# Fitting an antibody Fv to ribosomal protein eL8

This site on the large ribosomal subunit protein eL8 mixes exposed backbone and small hydrophobic patches with several glutamates and an arginine. A binder must cover the greasy spots while replacing the water it strips from the polar groups beside them. All structures and binding effects described here are inferred by computation, and none has been observed experimentally.

Target sequence: MSLIDFEVPKDVAEQTYNALEAITSAGNVRKGTNEATKAIERGLAKLVVIAEDVSPIEVVMHMPVLCNEKKVPVISVPSRQELGAAVGLEVSTAAIAVVDEGKGKKQIEDIVKKIKELSK

Starting Fv: VH: EVKLEESGGGLVQPGGSMKLSCVASGFDFSKFYMNWVRQSPEKGLDWVAEIYPEELPGVTHYAESVKGRFTISRDDSKNSVYLQMNNLRPEDTGIYYCTPLEPSFAYWGQGTLVTVSA VL: DVVMTQTPLSLPVSLGDQASISCRSSQSLLISSGGSLLHWFLQKPGQSPKLLIYKASERASGVPERFSGSGSGTDFTLKISRVEAEDLGVYFCSQVLQQPPTFGGGTKLEIK

Structure prediction before any mutation:
């Protein structure tokens, strides 16, 4: 069982972390599995990022399914610790949803394009 | 101020049981992965158990040496994490700490001593 | 499991000396963002471990500038530029990147 339908290259994961850091206080990121799920359901999410190092993976598998239903781009990254740090948290997080790209709009758009390329 | 306060340790015979508690304050406890780590002169620091935040309910992990004997749990309404230890062995002797083990938020309590001896 | 090996086990120093402690991991601790998830703690006598350095080189809040961390991948160093009496104790490295979290055996910094 895999979290998403394609492997995420290490350079794309790094770009994702960097893009999230770029949106900082000027953007709007929903942090945590519950907040990200709400953002997807409400149609607010522009990109969803899920950590691969959550075990068992089934506890977050509802999110890619929901993203596919709502036509929201979804990608995975290796580390919940890195994901938390990238969005300014002192704590690991299993998932985030980008609601407003702020100053990172180009970087988020680049990630979304790569998701389309990787997913076919 | 971040504070973690472990309690419940003491002397117990091999095969006995004991429950440790840790009360947290000064941070949003419900968001944190929480851990028990123990320290002994012979083995140094070794990780014991992890429990996921409440948004990922029921997810726990254990060191192989304690699987089936120890149970970690949490009660977020009390900002508390617990370690139920059953069928204790002399090798379980040590100071038990609760800690988030987060990269930039690695606070530890003062520890509680567990001694397993005949 | 990732094995964390510290050297030396004991490091006697005079106050004001520079001290250097090594930690080696059996597997790479590199992360996608280009850092390494290697952490350093100090346990003073009678106290619990306290964070000094995280992600190999980042000083924790309130940690004096005389502490610095370096290294990447599998080889890491903690340096204390001018040892003070309050720096005495046992230093541990740790990793939390791979399950289970693992710790080095410790380096005791003590006065000659």
């Amino acid at each position: 069982m895999s979290l998403i339908d394609f492997e995420v290259p290490k350079d794309v994961a790094e770009q994702t972390y960097n893009a999230l850091e770029a949106i900082t206080s000027a953007g709007n990121v929903r942090k945590g599995t519950n907040e990200a799920t709400k953002a997807i359901e409400r149609g607010l999410a522009k990109l969803v990022v899920i950590a691969e190092d959550v075990s068992p993976i089934e506890v977050v598998m509802h999110m890619p399914v929901l993203c596919n239903e709502k036509k929201v781009p979804v990608i995975s990254v290796p580390s919940r610790q890195e994901l938390g740090a990238a969005v300014g948290l002192e704590v690991s997080t299993a998932a985030i949803a980008v609601v407003d790209e702020g100053k990172g709009k180009k970087q988020i758009e680049d990630i979304v394009k790569k998701i389309k390329e990787l997913s076919k | 101020e971040v504070k973690l306060e472990e309690s419940g340790g003491g002397l117990v015979q091999p095969g006995g049981s004991m429950k440790l508690s840790c009360v947290a304050s000064g941070f949003d406890f419900s968001k944190f992965y929480m851990n028990w780590v123990r320290q002994s002169p012979e083995k140094g620091l070794d990780w014991v158990a992890e429990i996921y935040p409440e948004e990922l309910p029921g997810v726990t992990h254990y060191a192989e040496s304690v699987k089936g004997r120890f149970t970690i749990s949490r009660d977020d309404s009390k900002n508390s994490v617990y370690l139920q230890m059953n069928n204790l062995r002399p090798e379980d002797t040590g100071i038990y700490y609760c800690t988030p083990l987060e990269p930039s938020f690695a606070y530890w309590g003062q520890g509680t001593l567990v001694t397993v001896s005949a | 499991d990732v094995v964390m090996t510290q050297t030396p086990l004991s490091l006697p120093v005079s106050l004001g000396d520079q001290a250097s402690i090594s930690c080696r991991s059996s597997q790479s601790l590199l992360i996608s963002s280009g850092g390494s998830l290697l952490h350093w703690f100090l346990q003073k006598p009678g106290q619990s471990p306290k964070l000094l350095i995280y992600k190999a080189s980042e000083r924790a809040s309130g940690v004096p500038e005389r502490f610095s961390g370096s290294g990447s991948g599998t080889d890491f160093t903690l340096k204390i530029s001018r040892v003070e009496a309050e720096d005495l104790g046992v230093y541990f490295c740790s990793q939390v990147l791979q399950q289970p979290p693992t710790f080095g055996g410790g380096t005791k910094l003590e006065i000659k």

Residues are numbered sequentially along each chain, without an antibody numbering scheme. In the starting model, the heavy chain spans target Arg80 and the loops carrying Ser55 and Ser92, while CDR-L1 meets the helices bearing target Tyr17 and Glu82. Each mutant is made from, and compared with, the best design so far.

## The heavy chain around target Arg80 and Val59

In our computational screen, heavy-chain Tyr33→Met + Glu102→His is predicted to weaken binding greatly. Tyr33 lies against target Arg80 and Ser92, while Glu102 contacts Val91 and hydrogen-bonds to the backbone and side chain of Ser92. The mutant yields no reliable bound structure. Losing either the flat ring or the carboxylate could be responsible, and the pair cannot tell us which.

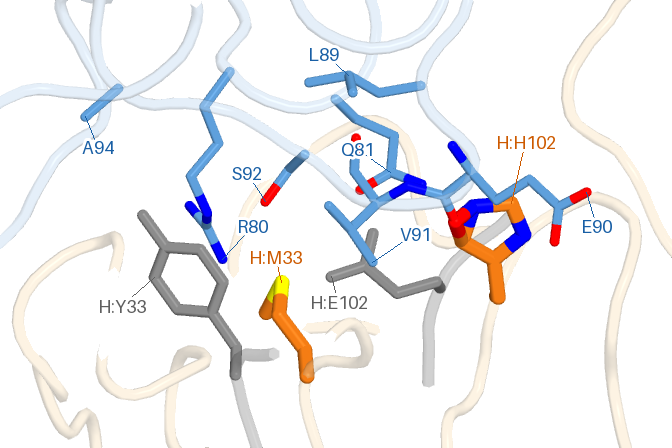
Heavy-chain Tyr33→Met + Glu102→His near target Arg80, Val91 and Ser92, with old side chains gray, new ones orange and target residues blue. Only one of the repeated predictions is pictured each time, with dashes for its possible hydrogen bonds; some don't hold up in repeat predictions, and the text doesn't count them.

For heavy-chain Tyr33→Trp, predicted binding improves, and the mutation is carried forward. This CDR-H1 residue keeps its contacts with target Arg80 and Ser92 and now reaches Thr93, while heavy-chain Tyr52 gains contact with target Val54. The broader indole probably covers more of the loop while still offering arginine an aromatic face.

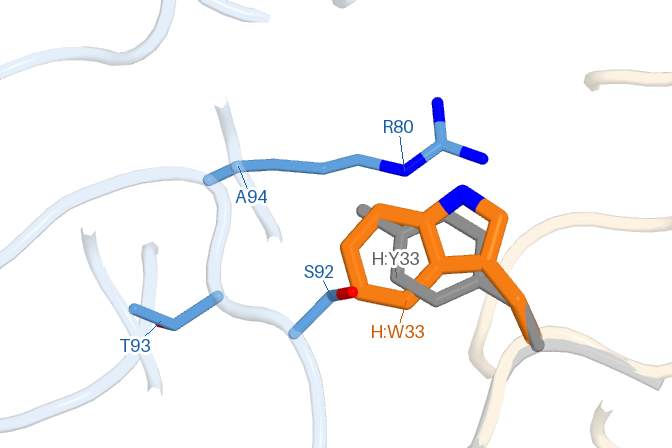
Heavy-chain Tyr33→Trp beside target Arg80, Ser92 and Thr93.

The heavy-chain Tyr52→Trp + Phe105→Leu mutant is expected to bind far less avidly than the best design so far. Tyr52, in CDR-H2, touches target Val54 and hydrogen-bonds to Arg80 and the Ser55 backbone; Phe105, in CDR-H3, rests against target Glu90. The model cannot place the mutant with confidence. Tryptophan adds bulk and lacks the hydroxyl, a plausible cause, though this pair alone cannot assign blame.

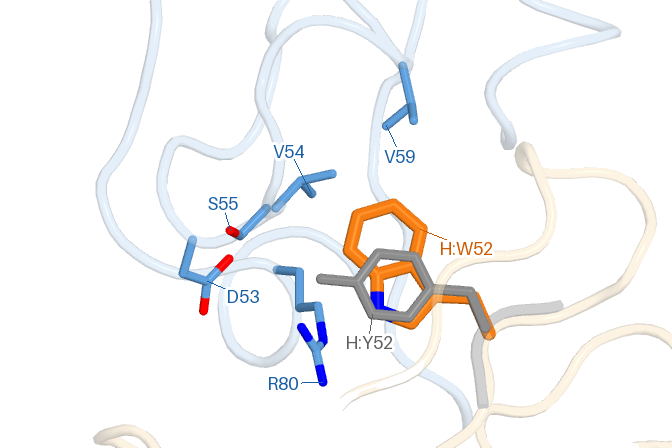
Heavy-chain Tyr52→Trp, laid onto the earlier design's pose, near target Val54, Ser55 and Arg80.

Heavy-chain Leu56→Arg is predicted to weaken binding sharply. Leu56, also in CDR-H2, sits against target Thr33 and Val59, and with arginine no credible complex emerges. A long, charged side chain is probably hard to accommodate against this largely nonpolar patch.

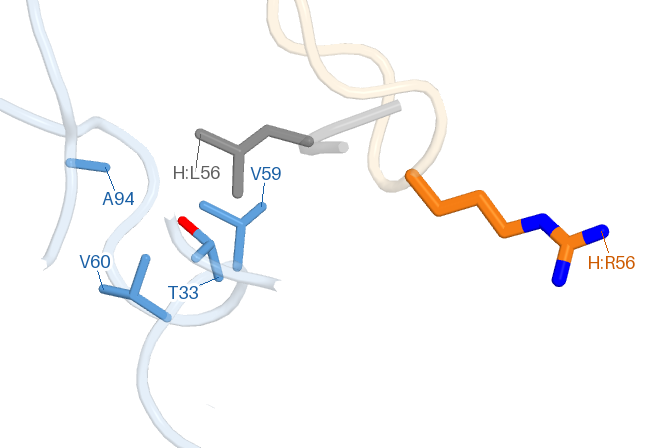
Heavy-chain Leu56→Arg, laid onto the earlier design's pose, near target Thr33, Val59 and Val60.

## CDR-H3 and the light chain near target Gln81 and Glu90

With heavy-chain Phe105→Leu alone, predicted binding stays about the same, so Phe105 remains. Leucine still lies against target Glu90, although heavy-chain Glu102 loses its packing against target Ser92. An aromatic ring seems unnecessary at 105, which points to Trp52 as the main problem in the earlier pair.

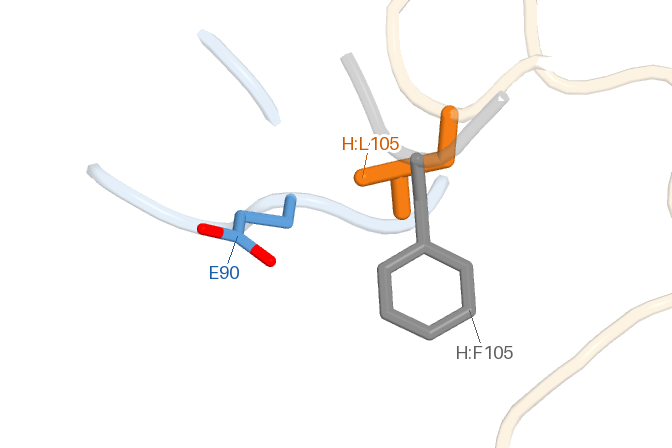
Heavy-chain Phe105→Leu beside target Glu90.

The heavy-chain Pro103→Thr mutant is expected to bind more avidly, and becomes the best design so far. Proline packs against target Gln81, whereas threonine only grazes it in this model, so the contacts do not explain the gain. Removing proline's ring may let CDR-H3 settle into a more favorable shape.

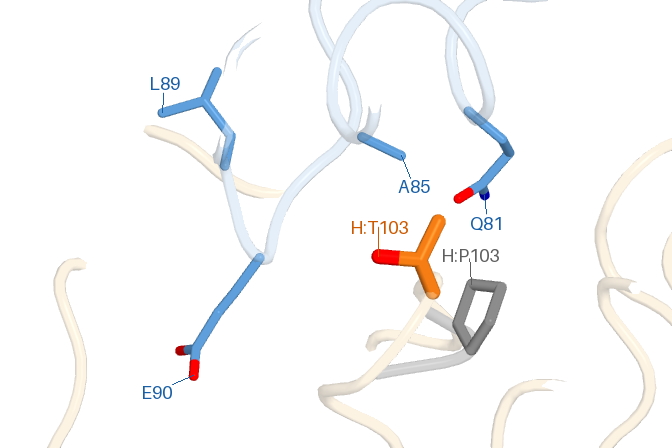
Heavy-chain Pro103→Thr near target Gln81, Ala85 and Glu90.

In the screen, light-chain Leu97→Lys is predicted to leave binding essentially unchanged, and it is not kept. This CDR-L3 residue trades a glancing contact with target Ser79 for one with Gln81, and the backbone of light-chain Val96 gains a hydrogen bond to that glutamine. Position 97 seems peripheral enough to tolerate a positive charge without profiting from it.

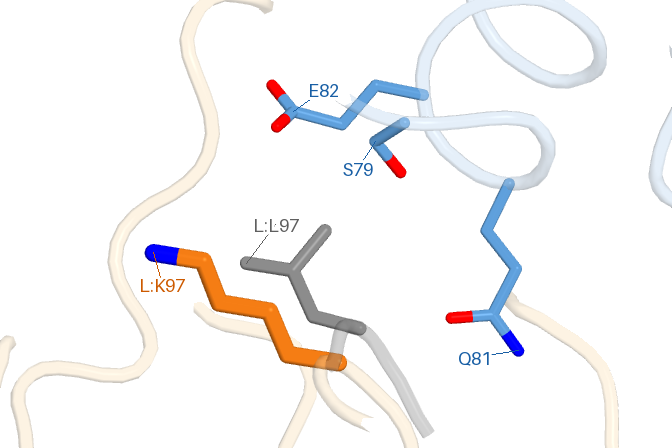
Light-chain Leu97→Lys near target Ser79, Gln81 and Glu82.

For heavy-chain Phe105→Leu + light-chain Ser33→Asp, modelled binding deteriorates. Either residue at 105 now only brushes target Glu90. Ser33, in CDR-L1, hydrogen-bonded to target Glu82 at the start but by now merely skims Glu21; aspartate skims Glu82 instead. Because Leu105 was neutral in an earlier background, suspicion falls on placing a carboxylate near these glutamates, though Asp33 is not tested alone.

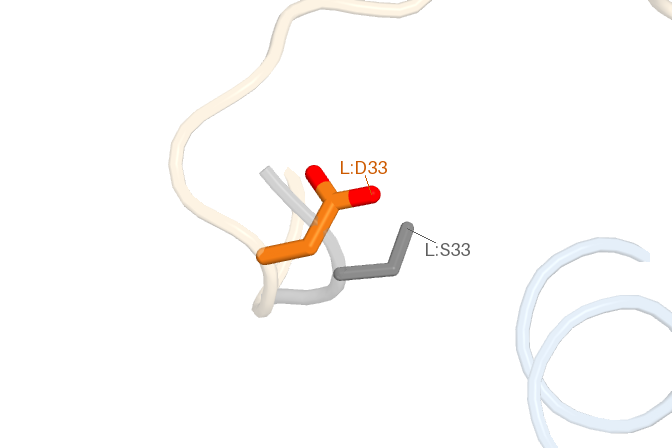
Light-chain Ser33→Asp, with the old binder laid onto the new pose and no target residue close enough to draw.

## CDR-H2 against target Ser55 and Thr33

The heavy-chain Tyr52→Leu mutant is expected to bind much less avidly than the best design so far. Leucine cannot reproduce tyrosine's side-chain hydrogen bonding at target Ser55 and Arg80, and offers no flat ring beside Val54. No dependable pose is found. Taken with the tryptophan mutant, this suggests that the position needs tyrosine's particular shape and hydroxyl.

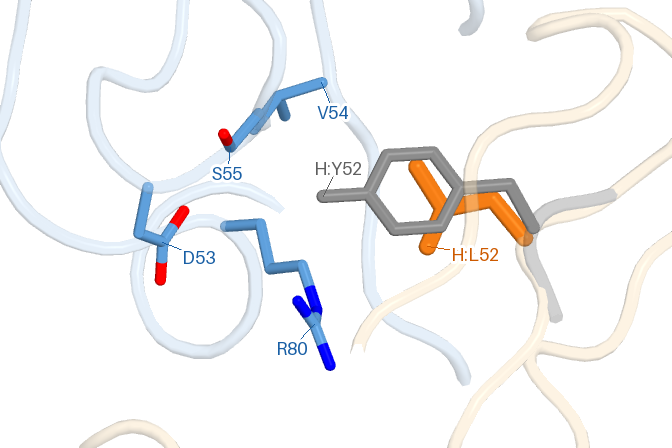
Heavy-chain Tyr52→Leu near target Val54, Ser55 and Arg80.

Heavy-chain Glu55→Gln + Leu56→Met is predicted to weaken binding. Glutamine keeps the hydrogen bonds to the backbone of target Thr33 and Asn34, but its packing shifts from Gly32 and Thr33 to Thr33 and Asn34. Methionine retains target Val59 and exchanges Thr33 for Ala94. A neutral amide may hold the backbone NH groups at this helix start less firmly than a carboxylate, or methionine may fit less snugly than leucine; the effects are not separated.

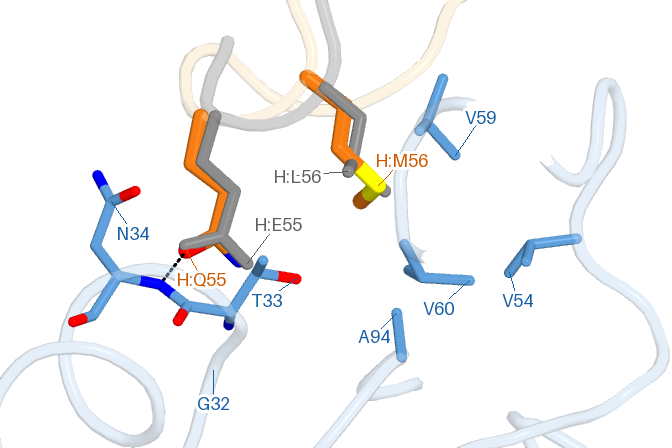
Heavy-chain Glu55→Gln + Leu56→Met near target Gly32, Thr33, Asn34, Val59 and Ala94.

## The light-chain loops near target Tyr17 and Glu82

With light-chain Lys55→Arg + Glu58→Asn, predicted binding improves, and both mutations are carried forward. Neither CDR-L2 position contacts the target steadily, before or after. Light-chain Val96 gains a backbone hydrogen bond to target Gln81, but that also appeared in the neutral Lys97 mutant, so it is an incomplete explanation. Removing a negative charge may suit this acidic surface, although neither mutation can be credited alone.

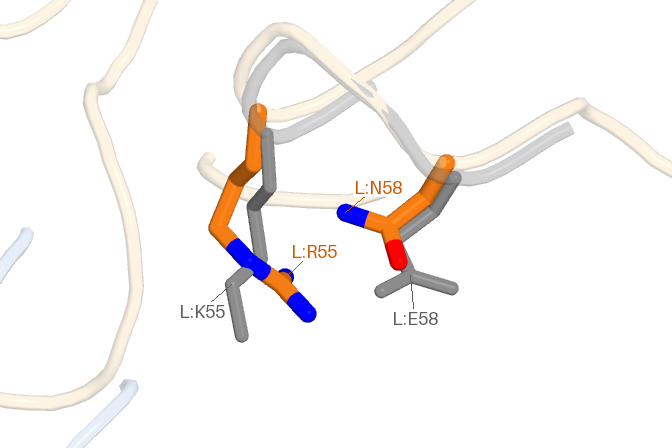
Light-chain Lys55→Arg + Glu58→Asn, with no target residue close enough to draw.

The heavy-chain Glu54→Asp + light-chain Ser32→Gly mutant is expected to bind less avidly. Heavy-chain position 54 has no lasting target contact with either side chain. In CDR-L1, glycine keeps Ser32's backbone hydrogen bond to target Glu82 but loses its contact with Tyr17, the more visible cost of the pair.

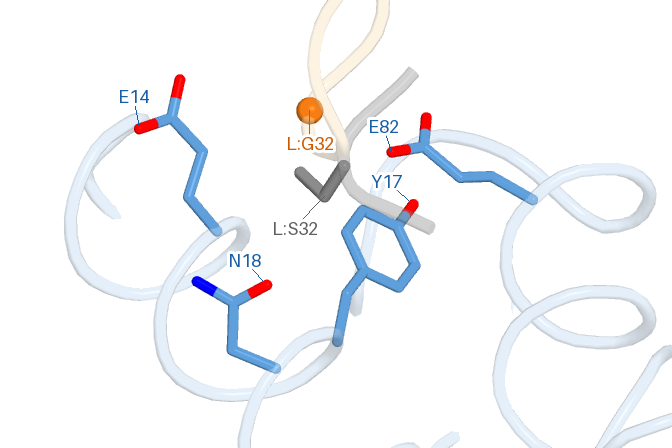
Light-chain Ser32→Gly near target Tyr17, Asn18 and Glu82.

In the screen, light-chain Ser32→Gly + Arg55→Lys is predicted to weaken binding. Gly32 loses the hydrogen bond to target Glu82 and only brushes Glu14 and Tyr17, while heavy-chain Thr103 loses the packing against target Gln81 that it has in the best design so far. The restored Lys55 forms a salt bridge with target Glu82, which apparently does not compensate.

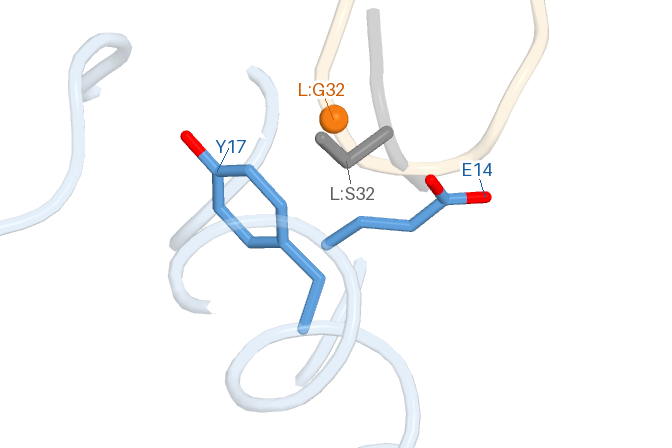
Light-chain Ser32→Gly near target Glu14 and Tyr17, with the old binder laid onto the new pose.

For light-chain Arg55→Lys + Leu97→Asn, computed binding deteriorates. Lys55 only grazes target Glu82 here, while Asn97 replaces leucine's faint contacts with a hydrogen bond to target Ser79. Heavy-chain Thr103 switches from packing against target Gln81 to hydrogen-bonding with it, and heavy-chain Leu101 loses its backbone hydrogen bond to that glutamine. The new polar contacts may not repay this rearrangement, and either mutation could be its cause.

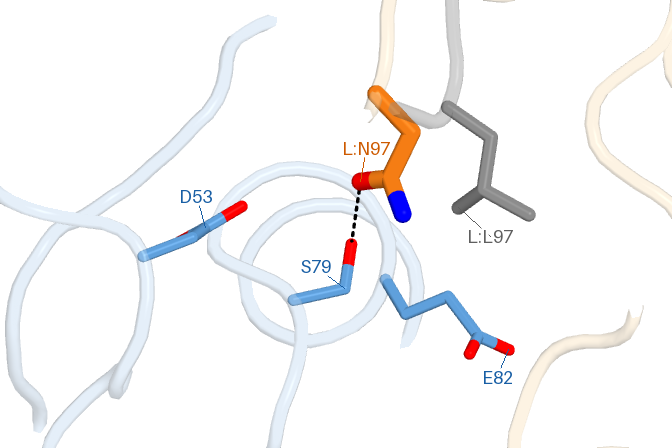
Light-chain Leu97→Asn near target Asp53, Ser79 and Glu82.

The light-chain Ser32→Gly single mutant is expected to bind less avidly than the best design so far. The backbone hydrogen bond to target Glu82 survives and light-chain Val96 gains packing against target Gln81, but the Tyr17 contact disappears. Serine's small side chain probably helps by touching that ring or by limiting loop flexibility. Glycine may therefore account for the losses in both earlier pairs containing it.

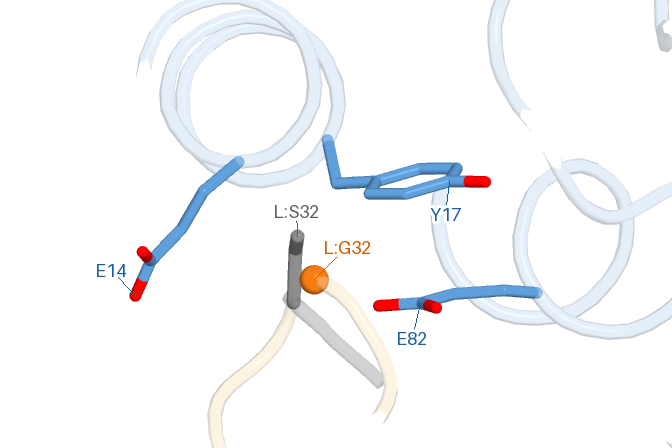
Light-chain Ser32→Gly near target Glu14, Tyr17 and Glu82, with the old binder laid onto the new pose.

## The assembled interface

The best design overall carries heavy-chain Tyr33→Trp + Pro103→Thr and light-chain Lys55→Arg + Glu58→Asn. Its interface is modelled with confidence, and it is predicted to bind far better than the starting Fv.

Final Fv: VH: EVKLEESGGGLVQPGGSMKLSCVASGFDFSKFWMNWVRQSPEKGLDWVAEIYPEELPGVTHYAESVKGRFTISRDDSKNSVYLQMNNLRPEDTGIYYCTPLETSFAYWGQGTLVTVSA VL: DVVMTQTPLSLPVSLGDQASISCRSSQSLLISSGGSLLHWFLQKPGQSPKLLIYRASNRASGVPERFSGSGSGTDFTLKISRVEAEDLGVYFCSQVLQQPPTFGGGTKLEIK

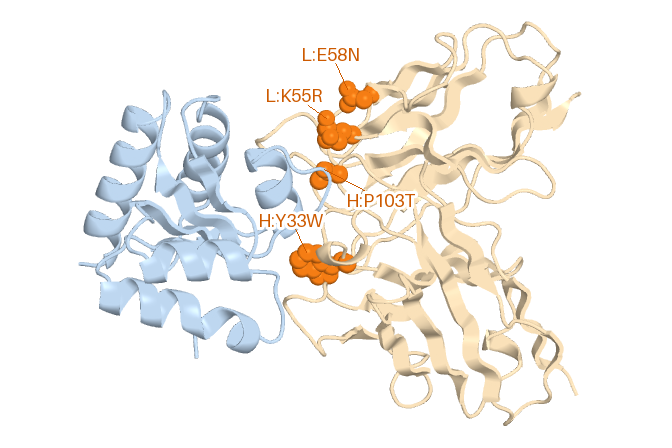
The whole final complex, with the target pale blue, the binder pale orange and side chains that differ from the start as orange spheres.

## What eL8 asks of a binder

The predictions favor a broad aromatic at heavy-chain 33, with tryptophan covering target Arg80, Ser92 and Thr93. In CDR-H2 they favor tyrosine at heavy-chain 52, beside target Val54 and Ser55, and leucine at 56, against Thr33 and Val59. Heavy-chain carboxylates supply polar anchors: Glu50 pairs with target Arg80, Glu55 with the Thr33 and Asn34 backbone, and Glu102 with Ser92. Their individual worth is uncertain, since Glu50 is never mutated and the others change only in pairs.

Around target Gln81, the models prefer threonine to proline at heavy-chain 103, alongside backbone hydrogen bonds from heavy-chain Leu101 and light-chain Val96. They also favor light-chain Ser32 against target Tyr17, and light-chain Arg55 with Asn58 just outside the contact surface. Heavy-chain 105 tolerates leucine and light-chain 97 tolerates lysine, without predicted gain.

The predictions argue against replacing heavy-chain Tyr52, putting arginine at heavy-chain 56 or glycine at light-chain 32, and, less firmly, adding negative charge to CDR-L1. A new salt bridge or hydrogen bond is not enough to recommend a mutant, since several that gain one are still predicted to bind no better, or worse.